# Designing a minibinder for the DNA polymerase III chi subunit

The target is the DNA polymerase III chi subunit from Rubellimicrobium.

Target sequence: MPEAFFYQLNGDSPEAVLPRMLDMALGKGWRIEVRGLARDRMERLDLALWGEGGEFRPHGIAGGPHDSEQPILLTVAQGQGDRDCLMALDGAPVSEGEALVAQRVCIVFDGSDPEALSTARTQWKVLTGAGLAARYYMREDGTWSLRQERQARS

Starting binder sequence: SKLEELEEIAKKHPDLMIRNLAEEVLRYLEKRNEEAKEEIKKIIKIVKKYYKNYPELDDTFELFFELVEE

Predicted complex (target, then binder):
């Protein structure tokens, strides 16, 4: 049953929060796509994922020879949409069709940017309207606080 | 050459993490800026520590360090 989780940042960078989110998703046995809009953002995230806090986080930026083997694949444009978990950064587009076939879609956005907030609210309406269960988390004092929850509709 | 050896590792090494690290070294060599040099050296050290029980990889990590230092 697909779920859409919304993660509102308040000044934190995605590089600060994604490593732990990815470790949790890897623990579920999921294959993950992290989708962004800017190559330089994805390159910074790539380097951040080598950190000591993540003991085993095989990952790669899409376009190399090993994409099919990567448990974490970082994409700059829309990926193939065939992974268990899709984490969308910076307003990267997520289609209804992708969301309905994934195990989870994570929308990570900067709540201090009004355009990012507006985009995320539109995606919330689209995905919950398509029947996905959804949760909305806000980043507060180094932790995630659940602010809203919607049950799946079938 | 060392660069050819690096390219072979990135392409064919049986361990995905070693292939991925070789790709990071290749990307560093394309840009060669000083800020990236210290970061890639730190990454090589982290991965080497993860593989501390695999001494057969010592030459591979030494190759990576040598290429970064040049």
């Amino acid at each position: 049953m697909p779920e859409a989780f919304f993660y509102q940042l308040n000044g934190d960078s995605p590089e600060a929060v994604l490593p732990r989110m990815l470790d949790m998703a890897l623990g579920k046995g999921w294959r993950i796509e992290v989708r962004g809009l800017a190559r330089d953002r994805m390159e910074r995230l790539d380097l951040a994922l080598w950190g000591e806090g993540g003991e085993f986080r095989p990952h790669g930026i899409a376009g190399g020879p090993h994409d099919s083997e990567q448990p974490i694949l970082l994409t700059v444009a829309q990926g193939q949409g065939d992974r268990d978990c899709l984490m969308a950064l910076d307003g990267a587009p997520v289609s209804e069709g992708e969301a309905l076939v994934a195990q989870r879609v994570c929308i990570v956005f900067d709540g201090s940017d009004p355009e990012a907030l507006s985009t995320a609210r539109t995606q919330w309406k689209v995905l919950t309207g398509a029947g996905l269960a959804a949760r909305y988390y806000m980043r507060e004092d180094g932790t995630w606080s659940l602010r809203q929850e919607r049950q799946a509709r079938s | 050459s060392k660069l050819e050896e690096l390219e072979e590792i990135a392409k064919k090494h049986p361990d995905l993490m070693i292939r991925n690290l070789a790709e990071e070294v290749l990307r560093y060599l394309e840009k060669r800026n000083e800020e990236a040099k210290e970061e890639i050296k730190k990454i090589i050290k982290i991965v080497k520590k993860y593989y501390k029980n695999y001494p057969e990889l010592d030459d591979t990590f030494e190759l990576f360090f040598e290429l970064v230092e040049e």

Every structure and outcome here is a model's prediction, and none has been checked by experiment.

## 1. M17I/I46R: keep or toss, binding-wise?

Keep; predicted binding improves. In the binder's third helix, I46 rests against the target's loop residues G51 and E52. Arginine keeps those contacts, reaches target F56, and hydrogen-bonds to the backbone of target W50, G51, G53 and G54. A glycine-rich loop leaves its carbonyls accessible, which plausibly suits arginine's many donors. In the second helix, I17 retains methionine's contacts with target W50 and P58 but loses F56. The pair becomes the parent sequence, though neither substitution can be credited alone.

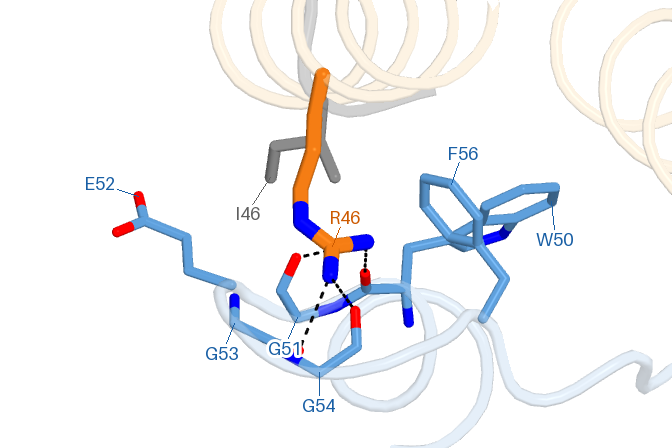
I46R beside target W50, G51 to G54 and F56, with the old side chain in gray, the new one in orange and the target's residues in blue. The close-ups each come from a single predicted structure, whose polar contacts are dashed; the text counts only contacts that most of the models share.

## 2. Would the E24Q/R46Q variant be a stronger or a weaker candidate for binding the target?

Weaker, the model suggests. In the second helix, Q24 replaces an awkward like-charge pairing with target D46 by a hydrogen bond, but gives up glutamate's bond to target W50. Binder Q46 still touches target E52 and F56, yet makes none of arginine's backbone bonds. These losses probably outweigh the relief from repulsion, and the parent sequence stays.

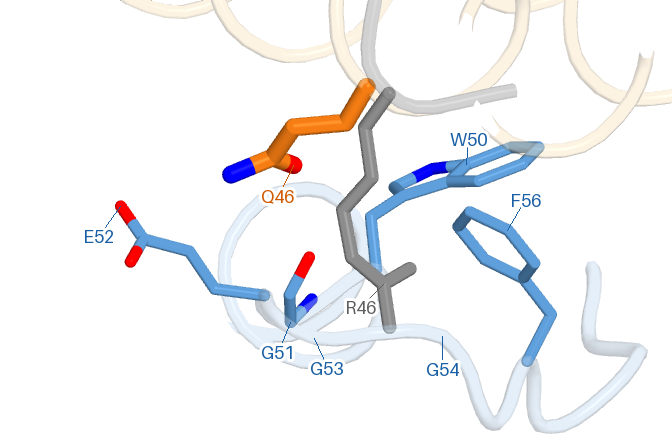
R46Q with target W50, the G51 to G54 loop and F56.

## 3. In the computational model, does L21F/R27S tighten or loosen the complex?

It loosens the complex. Both positions lie in the binder's second helix. F21 leans on target W50 just as leucine does, while the short S27 loses arginine's salt bridge to target D46 and finds no lasting partner. Leaving position 27 out of contact may be the cost, and the variant is dropped.

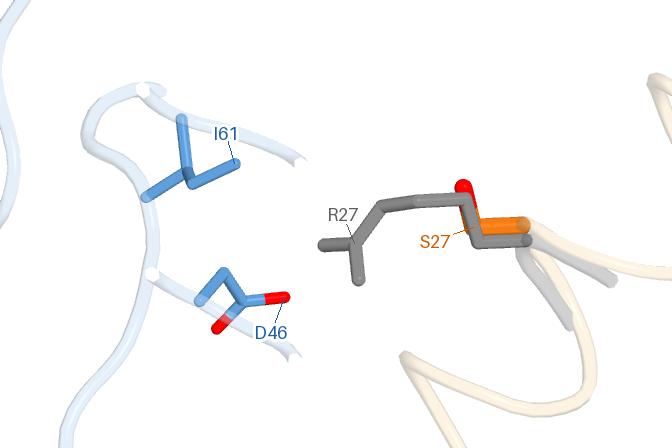
R27S near target D46 and I61.

## 4. E24L/R27Q: keep or toss for binding?

Toss; binding is predicted to worsen. Binder L24 sits against target L47 and W50 and removes a repulsion, but it cannot accept a hydrogen bond from the tryptophan. Binder Q27 loses the salt bridge to target D46 and makes no consistent contact. Either loss could be responsible.

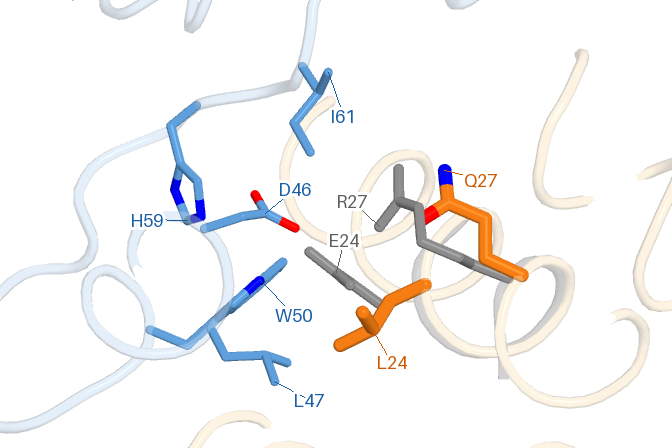
E24L/R27Q with target D46, L47, W50, H59 and I61.

## 5. Is N20L/E23V/I43W a stronger or a weaker candidate?

Much weaker, by prediction, and it is discarded. The model cannot place this variant reliably, so its new contacts are unknown. In the parent sequence, second-helix N20 lies against target W50 and hydrogen-bonds to target Q70 and the H59 backbone, bonds that a leucine side chain cannot make. Binder E23 only grazes target P65. Third-helix I43 touches target W50, where a bulky tryptophan might crowd the interface.

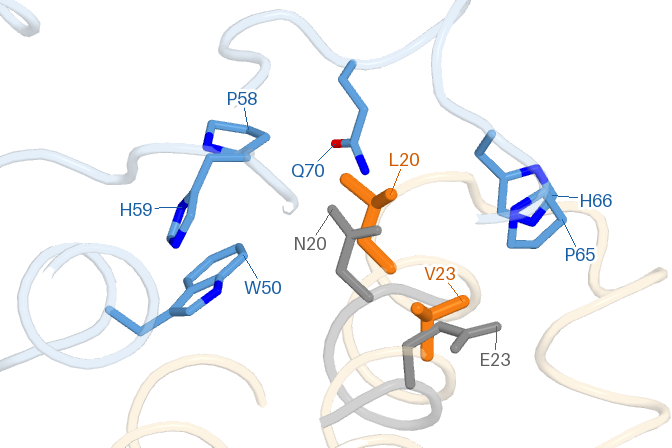
N20L/E23V with target W50, P58, H59, P65, H66 and Q70.

## 6. Does R46V/V47Y tighten or loosen the modelled complex?

It loosens it. Binder V46 merely touches target G53, with all of arginine's loop bonds gone. Next door, Y47 stays on target W50 and bonds to the E55 backbone, but loses valine's contact with F56. A new salt bridge from binder K42 to target E52 apparently cannot compensate, so the parent sequence stands.

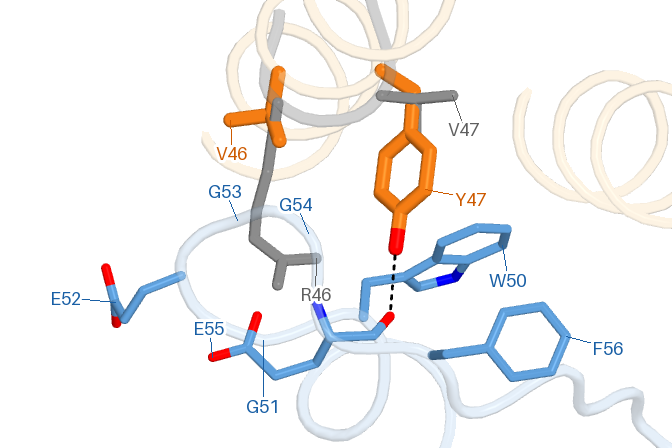
R46V/V47Y beside target W50 through F56.

## 7. K11L/E24D: keep or toss?

Keep; computed binding improves. In the first helix, K11 hardly reaches target H66, whereas leucine settles against the nonpolar ring of target P65. Binder D24 preserves the hydrogen bond to target W50 and touches L47. It is still near target D46, so the gain comes without removing that like-charge pairing. Both substitutions enter the parent sequence, their separate shares unknown.

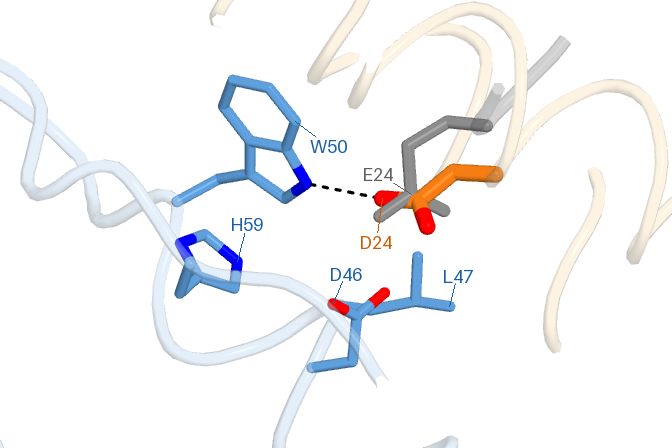
E24D with target D46, L47, W50 and H59.

## 8. Would I17M/E23Y make a stronger or a weaker binder?

Far weaker, according to the model. Binder M17 touches target W50 and F56 but loses isoleucine's contact with P58. Binder Y23 lies against target P65, which glutamate only brushes. Elsewhere, binder R27 leaves target I61, and binder R46 loses part of its hold on the glycine loop. These modest changes do not readily explain so large a drop. The variant is set aside.

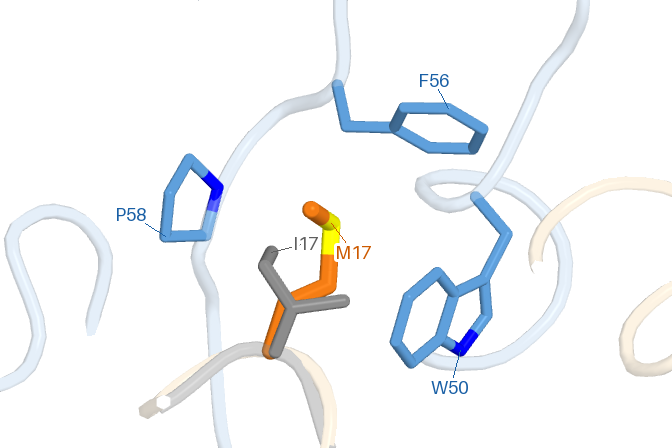
I17M with target W50, F56 and P58.

## 9. In the model, does L16I/R27I/E39I tighten or loosen the complex?

It tightens the complex, and all three join the parent sequence. In the second helix, I16 keeps leucine's contact with target Q70 and swaps E69 for P58. Binder I27 gives up the salt bridge to target D46, but stays against target E43 and removes a positive charge near target R39. Third-helix I39 offers target L47 a nonpolar partner in place of glutamate. Better hydrophobic packing may be the common thread, and the old salt bridge is evidently dispensable in this combination.

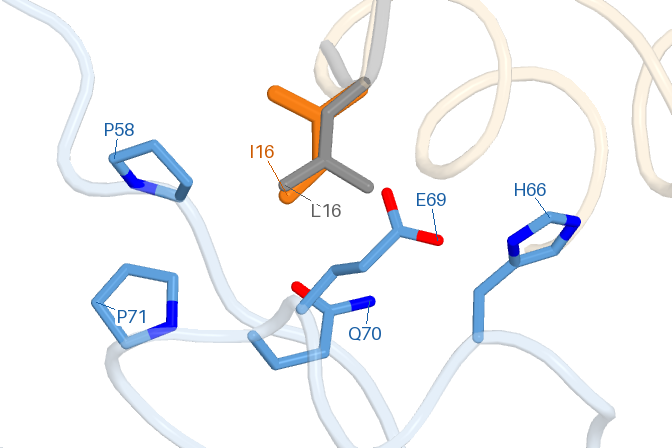
L16I with target P58, H66, E69, Q70 and P71.

## 10. L11D/A36E: keep or toss, as far as binding goes?

Toss; modelled binding worsens. Binder D11 keeps the backbone hydrogen bond to target H66 but loses leucine's contact with P65. In the third helix, A36 scarcely meets target L47, while glutamate presses against it. Putting a charge beside that leucine could be unfavorable, though the contacts do not settle which substitution matters.

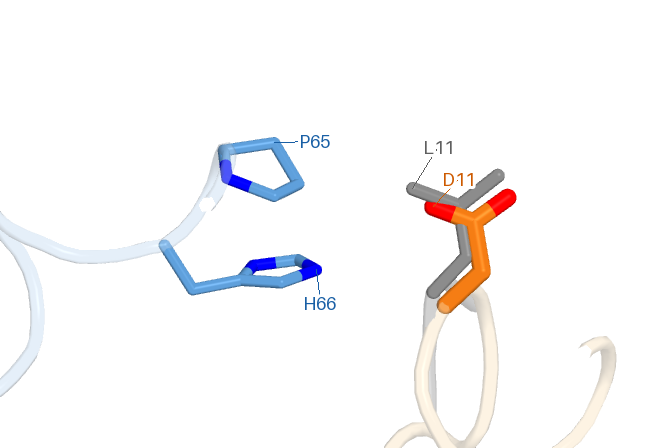
L11D next to target P65 and H66.

## 11. Is I43T/R46Y a stronger or a weaker candidate for binding?

Much weaker, the prediction says, so it goes no further. The smaller, more polar binder T43 holds on to target W50 but loses L47. Binder Y46 covers target G51, E52 and F56, yet hydrogen-bonds only to the G53 backbone. A single hydroxyl seems a poor stand-in for arginine's guanidinium group, and the thinner packing at 43 may add to the damage.

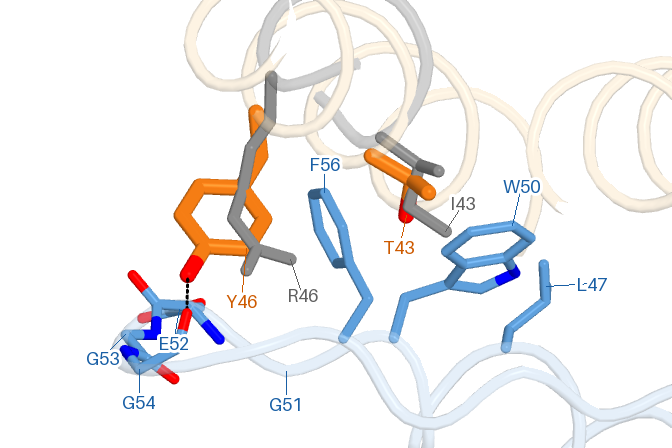
R46Y/I43T with target L47, W50, G51 to G54 and F56.

## 12. Does N20L/D24E/I43P tighten or loosen the predicted complex?

It loosens it severely, leaving no trustworthy binding arrangement, and is rejected. Leucine again removes binder N20's side-chain bonds to target H59 and Q70. Proline may distort the third helix just where binder I43 meets target L47 and W50. Binder E24 is a less likely culprit, since earlier designs carry it and bond to target W50.

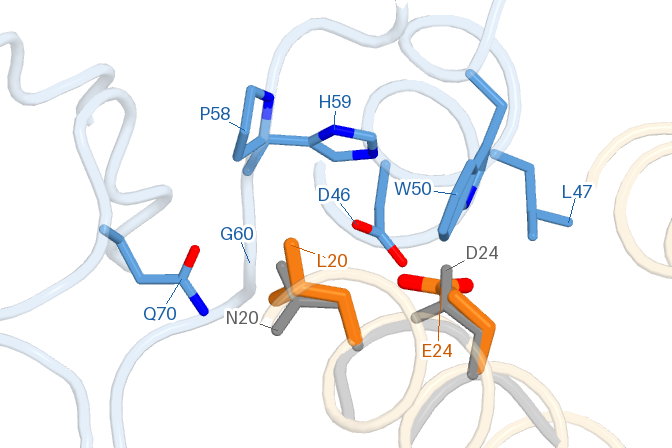
N20L/D24E laid onto the parent's pose, with target D46, L47, W50, P58 to G60 and Q70.

## 13. N20P/L21E: keep or toss, binding-wise?

Toss; predicted binding is far worse, and the model again finds no convincing placement. Proline removes binder N20's side-chain hydrogen bonds and risks kinking the second helix. Glutamate puts a charge where binder L21 rests on target W50. Every variant lacking N20 has fared this way, although each carries other substitutions too.

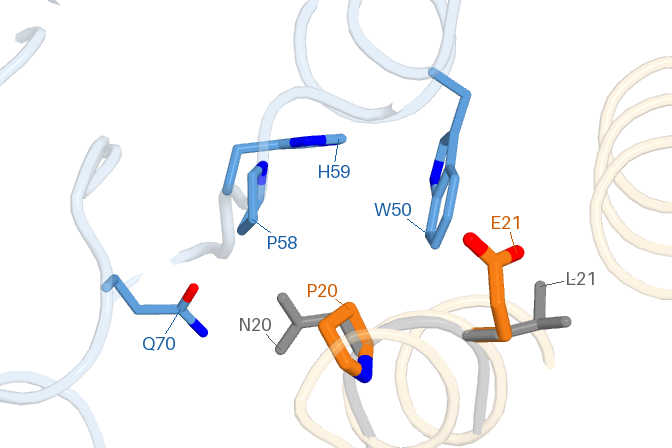
N20P/L21E laid onto the parent's pose, with target W50, P58, H59 and Q70.

## 14. Would K12N/D24R be a stronger or a weaker candidate?

Far weaker, in the model. First-helix position 12 has no regular target contact as either lysine or asparagine. Binder R24 turns the repulsion with target D46 into a salt bridge, but loses the W50 hydrogen bond and the L47 contact. Binder L11 also leaves target P65 and H66, and binder I16 slips from P58 toward H66. The long arginine may be shifting the binder's seating. Despite the matched charges, the parent sequence remains.

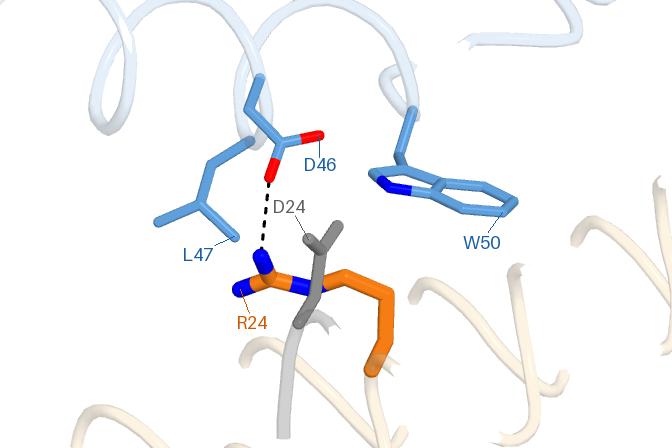
D24R with target D46, L47 and W50.

## 15. Does L11E/R19F tighten or loosen the computed complex?

Neither; it is about the same, so the parent sequence is retained. Binder E11 loses target P65 but keeps its backbone bond to H66. In the second helix, F19 lies against target H66 as arginine does, without the salt bridge to E69, and binder A10 regains a backbone bond to H66. This edge of the interface appears to tolerate some exchange of contacts.

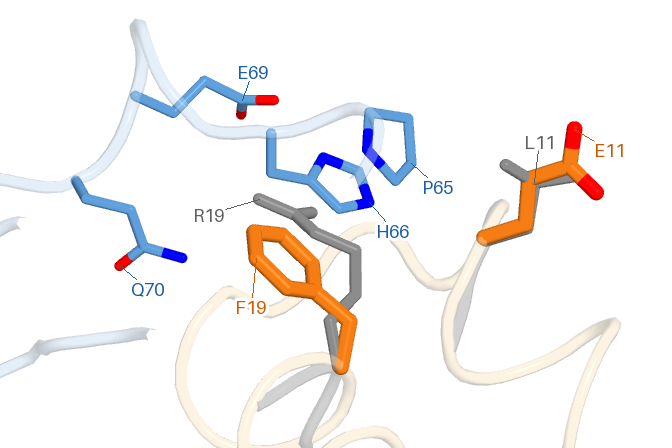
R19F/L11E with target P65, H66, E69 and Q70.

## 16. L11E/D24T: keep or toss for binding?

Either would do; predicted binding is essentially unchanged, and the parent sequence stays. Binder E11 again gives up target P65. The small, neutral binder T24 hydrogen-bonds to both target D46 and W50, removing the repulsion while losing touch with L47. Threonine looks like a workable alternative, though a gain at one position could mask a loss at the other.

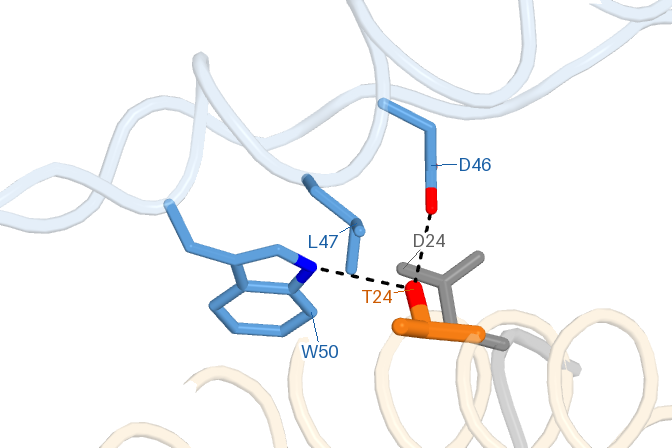
D24T with target D46, L47 and W50.

## 17. Is R19Q/K31Y/Y50F a stronger or a weaker candidate for binding the target?

Much weaker, by the model's estimate, and it is not kept. Binder Q19 hydrogen-bonds to target H66 but loses the salt bridge to E69. Second-helix Y31 touches target E43 without lysine's salt bridge. Third-helix F50 stays on target F56 but lacks the hydroxyl for bonding to E55. Since variant 15 tolerates losing the E69 bridge, the other two losses, or their combined effect, are the likelier cause.

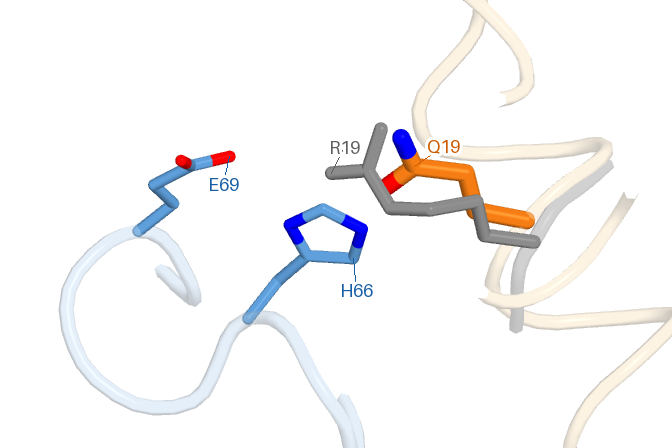
R19Q beside target H66 and E69.

## What the target wants from a binder

The best design is variant 9, which carries K11L/L16I/M17I/E24D/R27I/E39I/I46R. It has a confidently modelled interface and is predicted to bind far better than the starting design.

Final binder sequence: SKLEELEEIALKHPDIIIRNLAEDVLIYLEKRNEEAKEIIKKIIKRVKKYYKNYPELDDTFELFFELVEE

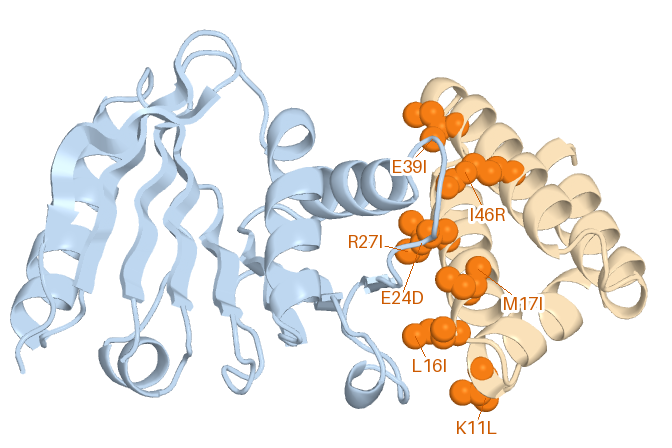
The final complex, with the target in pale blue, the binder in pale orange and side chains that differ from the start as orange spheres.

The predictions favor a nonpolar cradle for target W50, built from binder I17, L21, I43 and V47. Isoleucines at binder 16 and 39 extend it toward target P58 and L47, and binder I27 keeps contact with target E43.

Around that core, they favor specific polar partners: asparagine at binder 20 for target Q70 and the H59 backbone, and arginine at binder 46 for the glycine loop's backbone. Binder 24 does best with a short side chain that hydrogen-bonds to target W50, such as aspartate or threonine. Binder K31 and Y50, which pair with target E43 and E55, look worth preserving, while positions 11 and 19 allow some variation.

The predictions argue against replacing binder N20 or R46, placing proline in the contact helices, leaving position 27 without a partner, or using arginine at 24 to reach target D46. Because every variant combines substitutions, these are patterns across designs, and no single residue's effect is established.